Mutating a nanobody against signal peptidase I

The target is signal peptidase I from Vagococcus allomyrinae: MLLAIGGTVILFLFFYRASGVKGYSMSPTLMNGDLLIVKKQAEIERFNLVQLTLPSGKQQIRRVIGLPGETIIYKEDVLYVNHQPVDEKFIIAEINDRKESGVTFTEDYSTESLKTGPIIPEGCYFVLGDNRPYTTDSRQNGLVTAKEIRGVVQLRLFPFDEIAAF

The starting binder is a nanobody, numbered sequentially like the target: QVQLVESGGGLVRTGGSLRLSCAASGSDLTILGSKWYRQAPGLQREWIATIKDDGDIGYASSVEGRFTGSRENEETVYLYLNNLEPEDTAVYYCEVQLNVGFKSYWGQGTQVTVSS

Backbone model:
């Protein structure tokens, strides 16, 4: 009995990690103090939440917006992936609030500003915080590499009344 | 019901300094991030600084090196205006995101006037 439980726990920890949210860069999607389950070796898809370790050692959670081979443009709060508009439903309330004040939630941006050119290279990703006006992310620091991505957030386990899959 | 209280503006001579303050009014409020703007008469509103959620601060090139933002506490941010020039004369606005409603809140503005 104990060996079977121990074996199951070891197998789980081989593939998954528990991780706490610090700060407000992913607000309102994730709040300070949330406890997450992260899958270590997951495929990375658009709009996944990913845990990063930057070269400085700093850990962050960001949302994947741009994948390898893509061009990313933001114009007037509309995301364009390879020149096609893509809905960002997870921030629509914030976008609408900002329209009433005459400002955008996500500032205009284009991957044309990248040193590597407008197309995201293999092994690289364009990532943003959901708290778009106040977060330092790929808009300032450039692309993140696959090595910097420590896993894909699967669910929020705590608070228990806020359990959610991502 | 939630209000921002802006203060610290006024009349100052060229080369002078001011400290603008922006404080959220209410209980259990946290500023998740803030921006400062200014608007001179007849001109478009100009972004001048962003105090980010992690404490990092970005500045417009027109003010970099002269203006410094800071976070005093969870409810209050400051903008220090140094080496002021007559071109800095404007109404200064703070805009914040709070932990309530997750929307933007704007101050009414504070006048800064820089004389020759």
């Amino acid at each position: 009995m104990l060996l079977a439980i121990g074996g199951t726990v070891i197998l789980f920890l081989f593939f998954y990690r528990a991780s706490g949210v610090k700060g407000y860069s992913m607000s309102p999607t994730l709040m300070n103090g949330d406890l997450l389950i992260v899958k270590k070796q997951a495929e990375i898809e658009r709009f996944n939440l990913v845990q990063l370790t930057l070269p400085s050692g700093k850990q962050q959670i960001r949302r994947v917006i741009g994948l390898p081979g893509e061009t990313i443009i933001y114009k007037e709060d509309v995301l364009y992936v390879n020149h096609q508009p893509v809905d960002e439903k997870f921030i629509i309330a914030e976008i609408n609030d900002r329209k009433e004040s005459g400002v955008t939630f996500t500032e205009d941006y284009s991957t044309e500003s990248l040193k590597t050119g407008p197309i995201i290279p293999e092994g690289c990703y364009f990532v943003l915080g959901d708290n778009r006006p106040y977060t330092t992310d790929s808009r300032q620091n450039g692309l993140v590499t696959a090595k910097e991505i420590r896993g894909v957030v699967q669910l929020r386990l705590f608070p228990f009344d806020e359990i959610a899959a991502f | 019901q939630v209000q921002l209280v802006e203060s610290g503006g006024g009349l100052v001579r060229t080369g002078g300094s001011l400290r603008l303050s922006c404080a959220a009014s209410g209980s259990d409020l946290t500023i998740l991030g803030s921006k400062w703007y200014r608007q001179a008469p007849g001109l478009q509103r100009e972004w001048i600084a962003t105090i980010k959620d992690d404490g990092d601060i970005g500045y417009a090139s027109s003010v970099e090196g002269r203006f410094t933002g800071s976070r005093e506490n969870e409810e209050t941010v400051y903008l220090y205006l140094n080496n002021l020039e007559p071109e800095d004369t404007a109404v200064y606005y703070c805009e914040v995101q709070l932990n309530v409603g997750f929307k933007s809140y704007w101050g009414q503005g504070t006048q800064v006037t820089v004389s020759s």

All structures and outcomes here are computational predictions, not measurements.

The first design carries p.Lys103Arg in the binder's CDR3, where lysine only grazes the target's Asp97. Its predicted binding is equivalent to that of the reference, the best design so far and at present the starting sequence. Arginine keeps the positive charge and the same marginal contact, and the mutation is not retained.

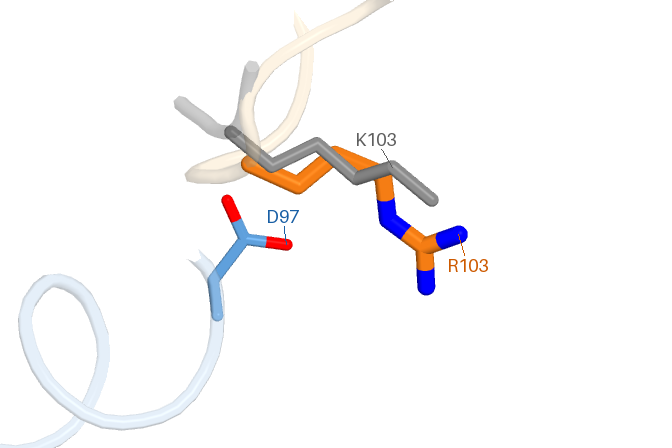
The p.Lys103Arg site near Asp97, with the old side chain gray, the new one orange and the target's residues blue. Each close-up shows one of several predicted models, with close polar atoms joined by dashes; only those that persist from model to model count as bonds in the text.

In CDR3, p.Glu95Leu replaces a glutamate that forms a salt bridge with the target's Arg98 and a hydrogen bond with its Tyr134. The design is predicted to be on par with the reference, which stays. Leucine makes neither bond, but the binder's Gln97 now bonds to Arg98 and its Thr50 meets Tyr134, which may compensate.

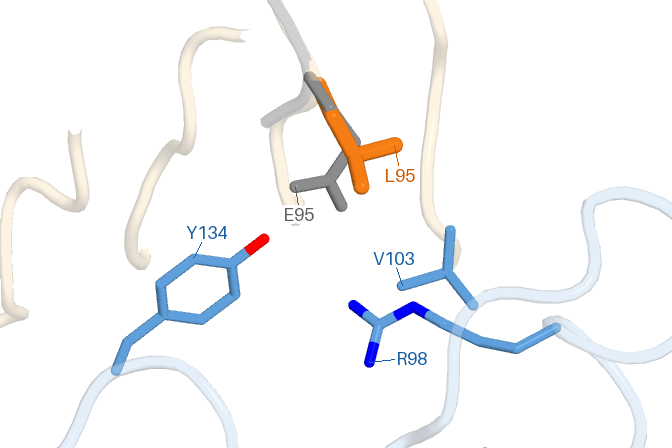
Mutation p.Glu95Leu with the target's Arg98, Val103 and Tyr134.

The CDR1 mutation p.Ser34Ala removes the hydroxyl from a serine at the fringe of the target's Tyr134. The design gains predicted affinity and becomes the reference. Alanine touches Tyr134 just as lightly, and the binder's Glu95 loses its hydrogen bond to that residue, so the contacts do not explain the gain.

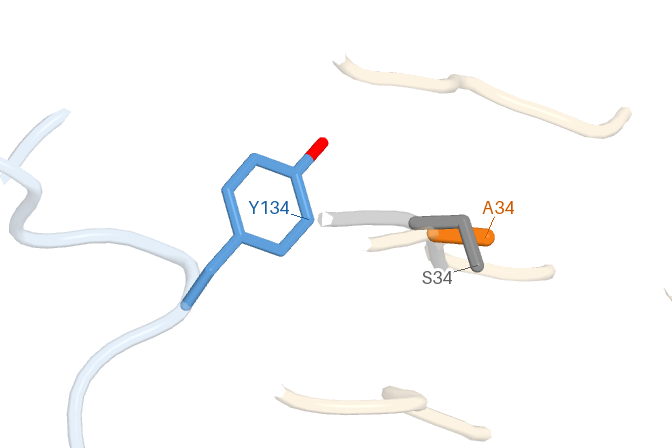
Mutation p.Ser34Ala beside the target's Tyr134.

Ser104 in CDR3 bonds to the target's Asp97 through both backbone and side chain. With p.Ser104Val in place, the target is predicted to be engaged far worse than by the reference. Valine keeps the backbone bond and rests against the target's Arg98, but has no hydroxyl to offer. The binder's Lys35 and Arg45 also lose their hydrogen bonds to the target backbone, suggesting that the bulkier side chain disturbs the wider fit.

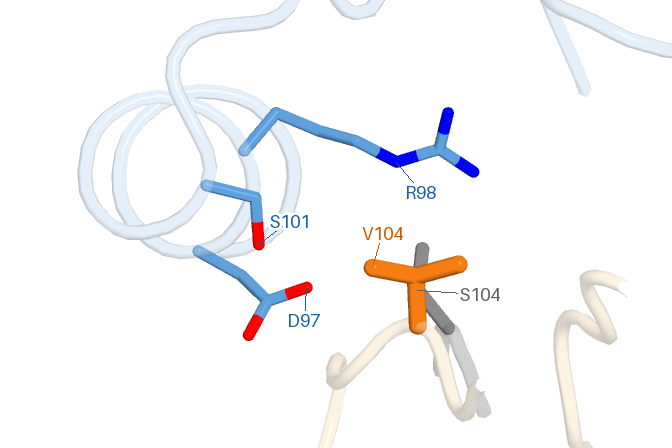
Mutation p.Ser104Val among the target's Asp97, Arg98 and Ser101.

The mutation p.Lys35Asp reverses a charge in CDR1. Lysine lies against the target's Pro133 and Tyr134 and bonds to the Pro133 backbone, though it sits near the like charge of Arg98. The modelled interface binds worse. Aspartate gains a hydrogen bond to Tyr134 but gives up lysine's packing and backbone bond, which apparently matter more than relieving the repulsion.

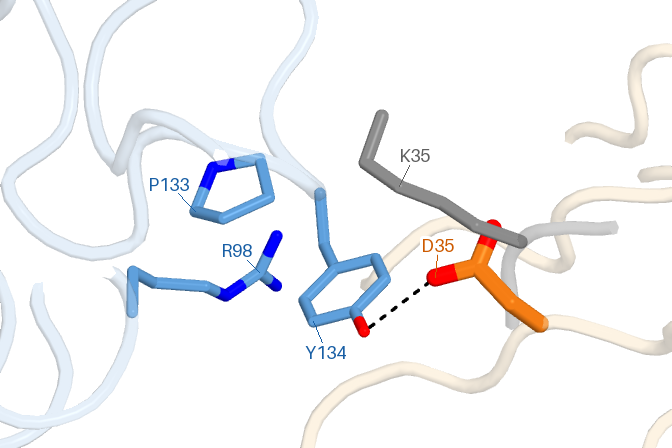
Mutation p.Lys35Asp with the target's Arg98, Pro133 and Tyr134.

In CDR2, p.Asp56Thr changes an aspartate that scarcely reaches the target's Thr136. This design is expected to gain affinity and becomes the reference, keeping Ala34. Threonine forms a hydrogen bond with Thr136, so a neutral hydroxyl probably suits this spot better than a charge with no partner.

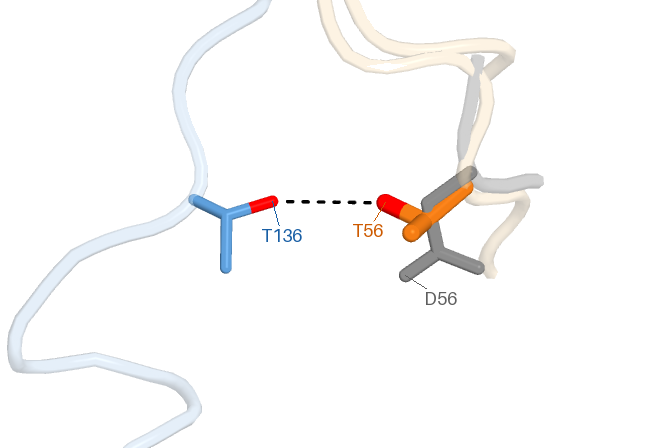
Mutation p.Asp56Thr next to the target's Thr136.

Next comes p.Gln97Phe in CDR3, where glutamine bonds to the target's Asn131 and leans on its Tyr134. Predicted binding is equivalent, and the reference stands. Phenylalanine cannot make the hydrogen bond but lies against both residues, so added packing plausibly offsets the loss.

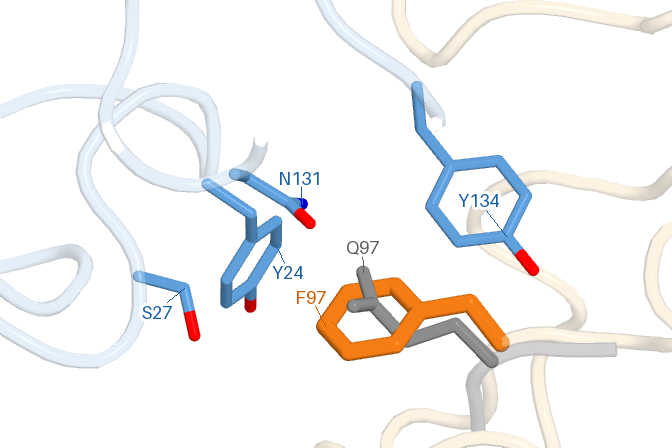
Mutation p.Gln97Phe with the target's Tyr24, Ser27, Asn131 and Tyr134.

The mutation p.Lys52Tyr alters a CDR2 lysine that contacts the target's Tyr134 and bonds to its Gln140. The design is predicted to bind more tightly and becomes the reference, with Ala34 and Thr56 retained. Tyrosine preserves the Gln140 bond while spreading across Tyr134, Thr135 and Thr136, and the binder's Asp54 settles against Thr136. The likely advantage is a broad ring that covers the loop yet still ends in a polar group.

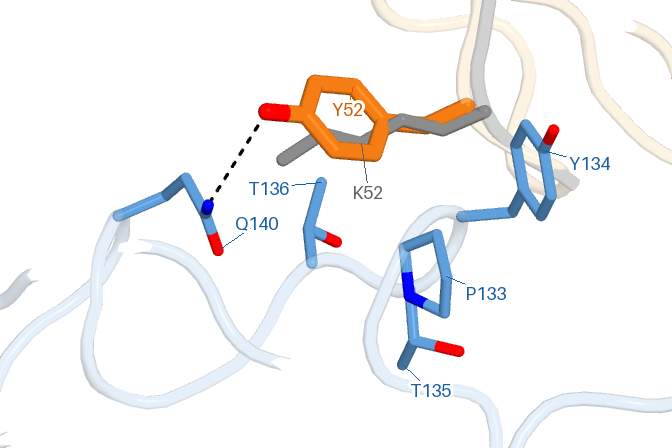
Mutation p.Lys52Tyr with the target's Pro133 through Thr136 and Gln140.

Neighboring Asp53 in CDR2 makes a backbone-to-backbone hydrogen bond with the target's Tyr134. With p.Asp53Trp, the binder keeps its predicted affinity, and the reference is unchanged. The backbone bond survives, and tryptophan covers the target's Gly23, Tyr24 and Ser25, bonding to the last. Asp54 of the binder loses its packing against Thr136, however, which may cancel the benefit.

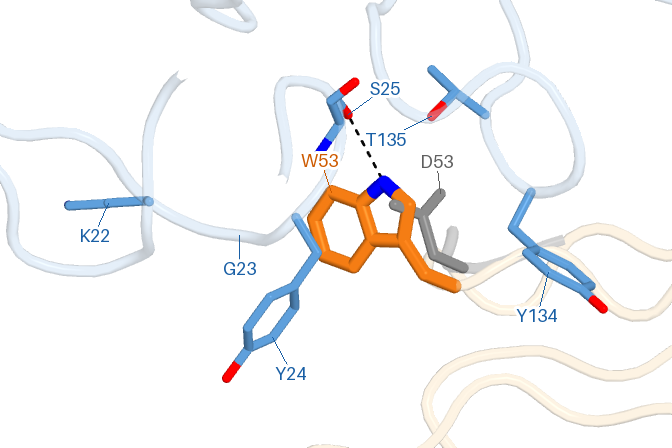
Mutation p.Asp53Trp with the target's Lys22 through Ser25, Tyr134 and Thr135.

The mutation p.Gly33Ser adds a small side chain in CDR1, where glycine just brushes the target's Tyr134. The target is predicted to be engaged worse than by the reference. Serine presses against Tyr134 and new hydrogen bonds appear elsewhere, so the contacts offer no clear cause. Space may be tight, or the loop may need a backbone shape that favors glycine.

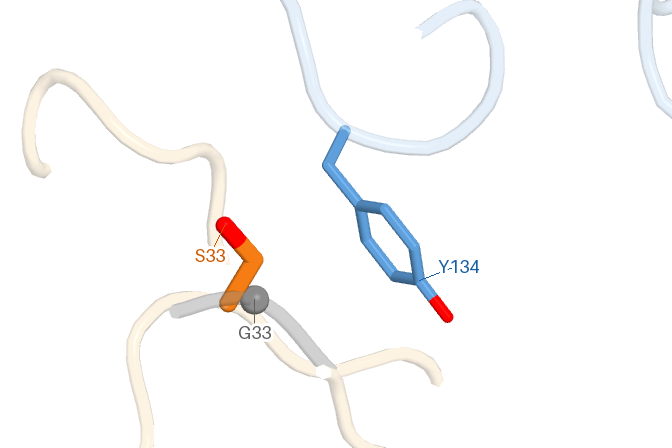
Mutation p.Gly33Ser beside the target's Tyr134.

At the same glycine, p.Gly33Leu introduces a larger, hydrophobic side chain. The modelled interface binds far worse. Leucine also meets the target's Tyr134, but the binder's Arg45, Tyr52 and Phe102 lose contacts with Ser101, Gln140 and Tyr24, respectively. A penalty that grows from serine to leucine points to crowding.

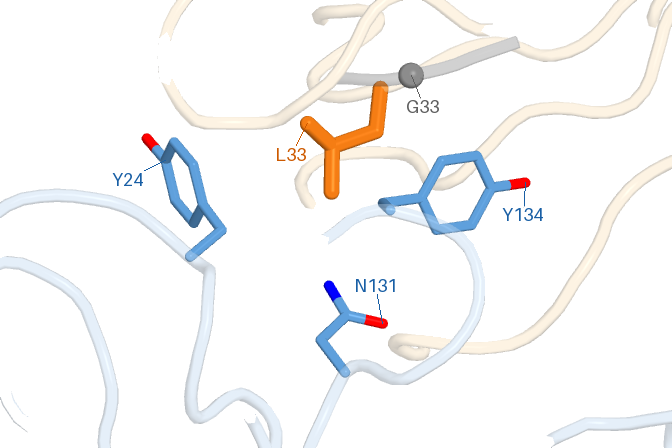
Mutation p.Gly33Leu with the target's Tyr24, Asn131 and Tyr134.

Back in CDR2, p.Tyr52Pro replaces the ring that spans the target's Tyr134 to Thr136 and bonds to Gln140. The design is expected to lose a great deal of affinity. Proline hardly reaches the loop, the binder shifts position, and its Asp53 loses the backbone bond to Tyr134. Both the missing reach and proline's constrained backbone probably contribute.

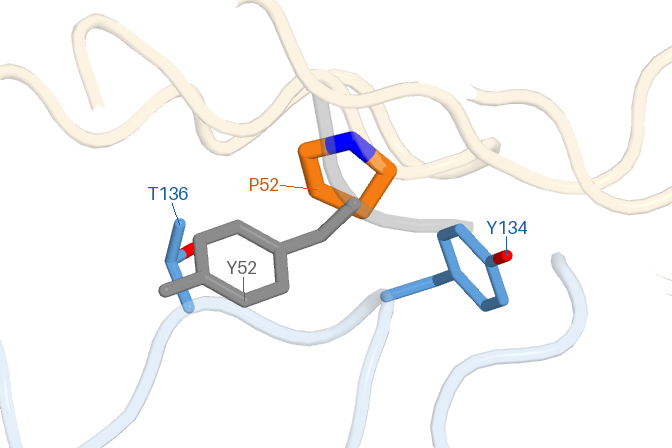
Mutation p.Tyr52Pro near the target's Tyr134 and Thr136, with the old binder laid onto the new pose.

The mutation p.Ser104Glu revisits the CDR3 serine, which in the current reference bonds to the target's Arg98. Predicted binding is worse. Glutamate forms a salt bridge with Arg98, but the binder's Lys35 and Arg45 lose their bonds to the target backbone, as they do with valine here. A larger side chain seems to unsettle other contacts, even when its charge is complementary.

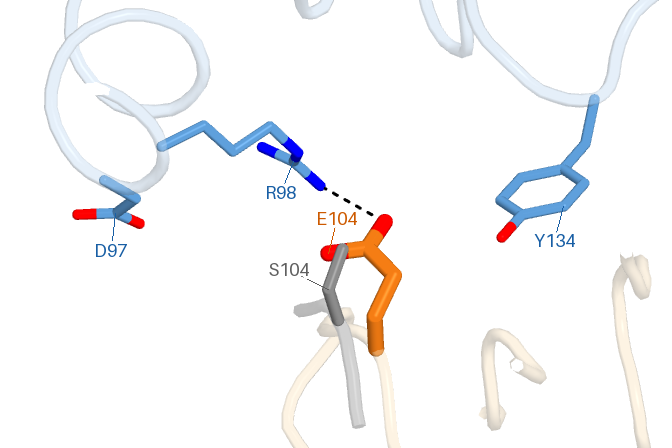
Mutation p.Ser104Glu with the target's Asp97, Arg98 and Tyr134.

With p.Tyr52Ile, a branched aliphatic residue replaces the CDR2 tyrosine that covers the target's Tyr134 to Thr136 and reaches Gln140. The design is predicted to bind much more loosely than the reference. Isoleucine retains only the Tyr134 contact, while the binder's Asp53 loses its backbone bond and Asp54 lets go of Thr136. Hydrophobicity alone appears insufficient: lysine and tyrosine both have the length and polar tip to bond to Gln140, whereas proline and isoleucine do not.

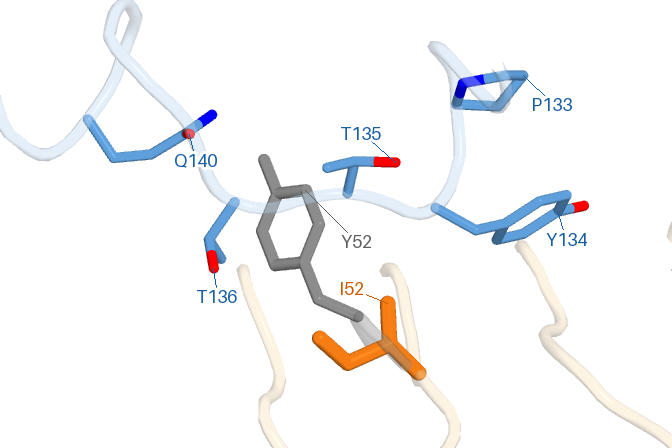
Mutation p.Tyr52Ile with the target's Pro133 through Thr136 and Gln140.

In CDR3, p.Phe102Leu shrinks a side chain resting on the target's Tyr24, Ser27 and Met31. The binder keeps its predicted affinity, and the reference stays. Leucine loses Ser27 but still meets Tyr24 and Met31, suggesting that this patch needs a hydrophobic partner but not necessarily an aromatic one.

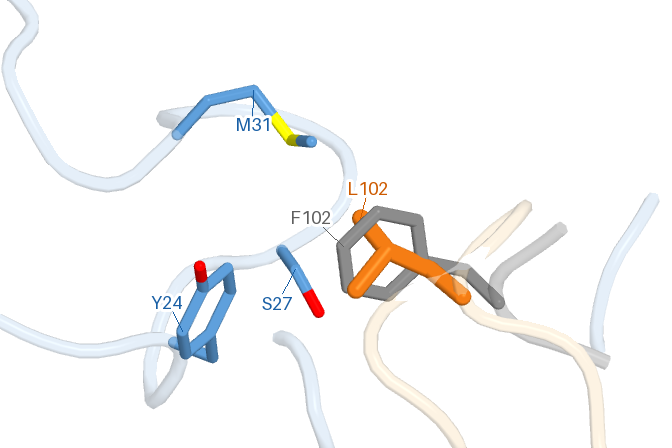
Mutation p.Phe102Leu with the target's Tyr24, Ser27 and Met31.

The best design combines p.Ser34Ala, p.Lys52Tyr and p.Asp56Thr, and is predicted to bind far better than the starting nanobody, with a confidently modelled interface: QVQLVESGGGLVRTGGSLRLSCAASGSDLTILGAKWYRQAPGLQREWIATIYDDGTIGYASSVEGRFTGSRENEETVYLYLNNLEPEDTAVYYCEVQLNVGFKSYWGQGTQVTVSS

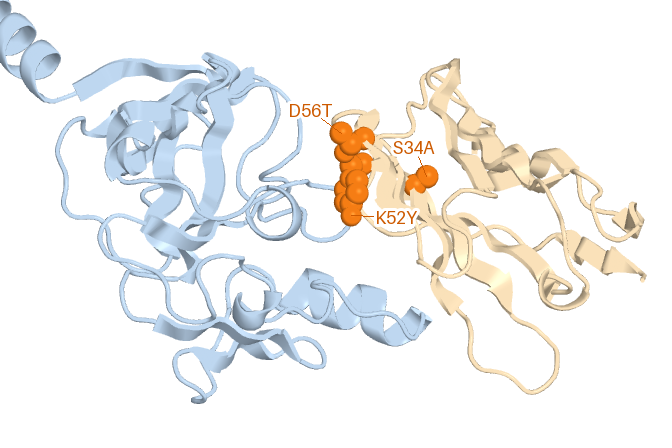
The final complex, with the target pale blue, the binder pale orange and the side chains that differ from the start as orange spheres.

The predictions favor a binder that fits closely around the target's loop from Pro133 to Thr136. Binder position 52 does best with tyrosine, which covers that loop and reaches Gln140. Lysine at 35 supplies packing and a bond to the Pro133 backbone, threonine is preferred to aspartate at 56, and alanine to serine at 34. Positions 33 and 104 favor staying small, as glycine and serine.

The binder's framework contributes too, with Tyr37, Arg45 and Trp106 meeting the target's Ser101 and Val103, although these positions are untested. Binder positions 53, 95, 97, 102 and 103 each tolerate the substitution tried, with no predicted gain. The changes to avoid are added bulk at 33 or 104, aspartate at 35, and short nonpolar residues at 52, since a new local contact is no help when the surrounding fit suffers.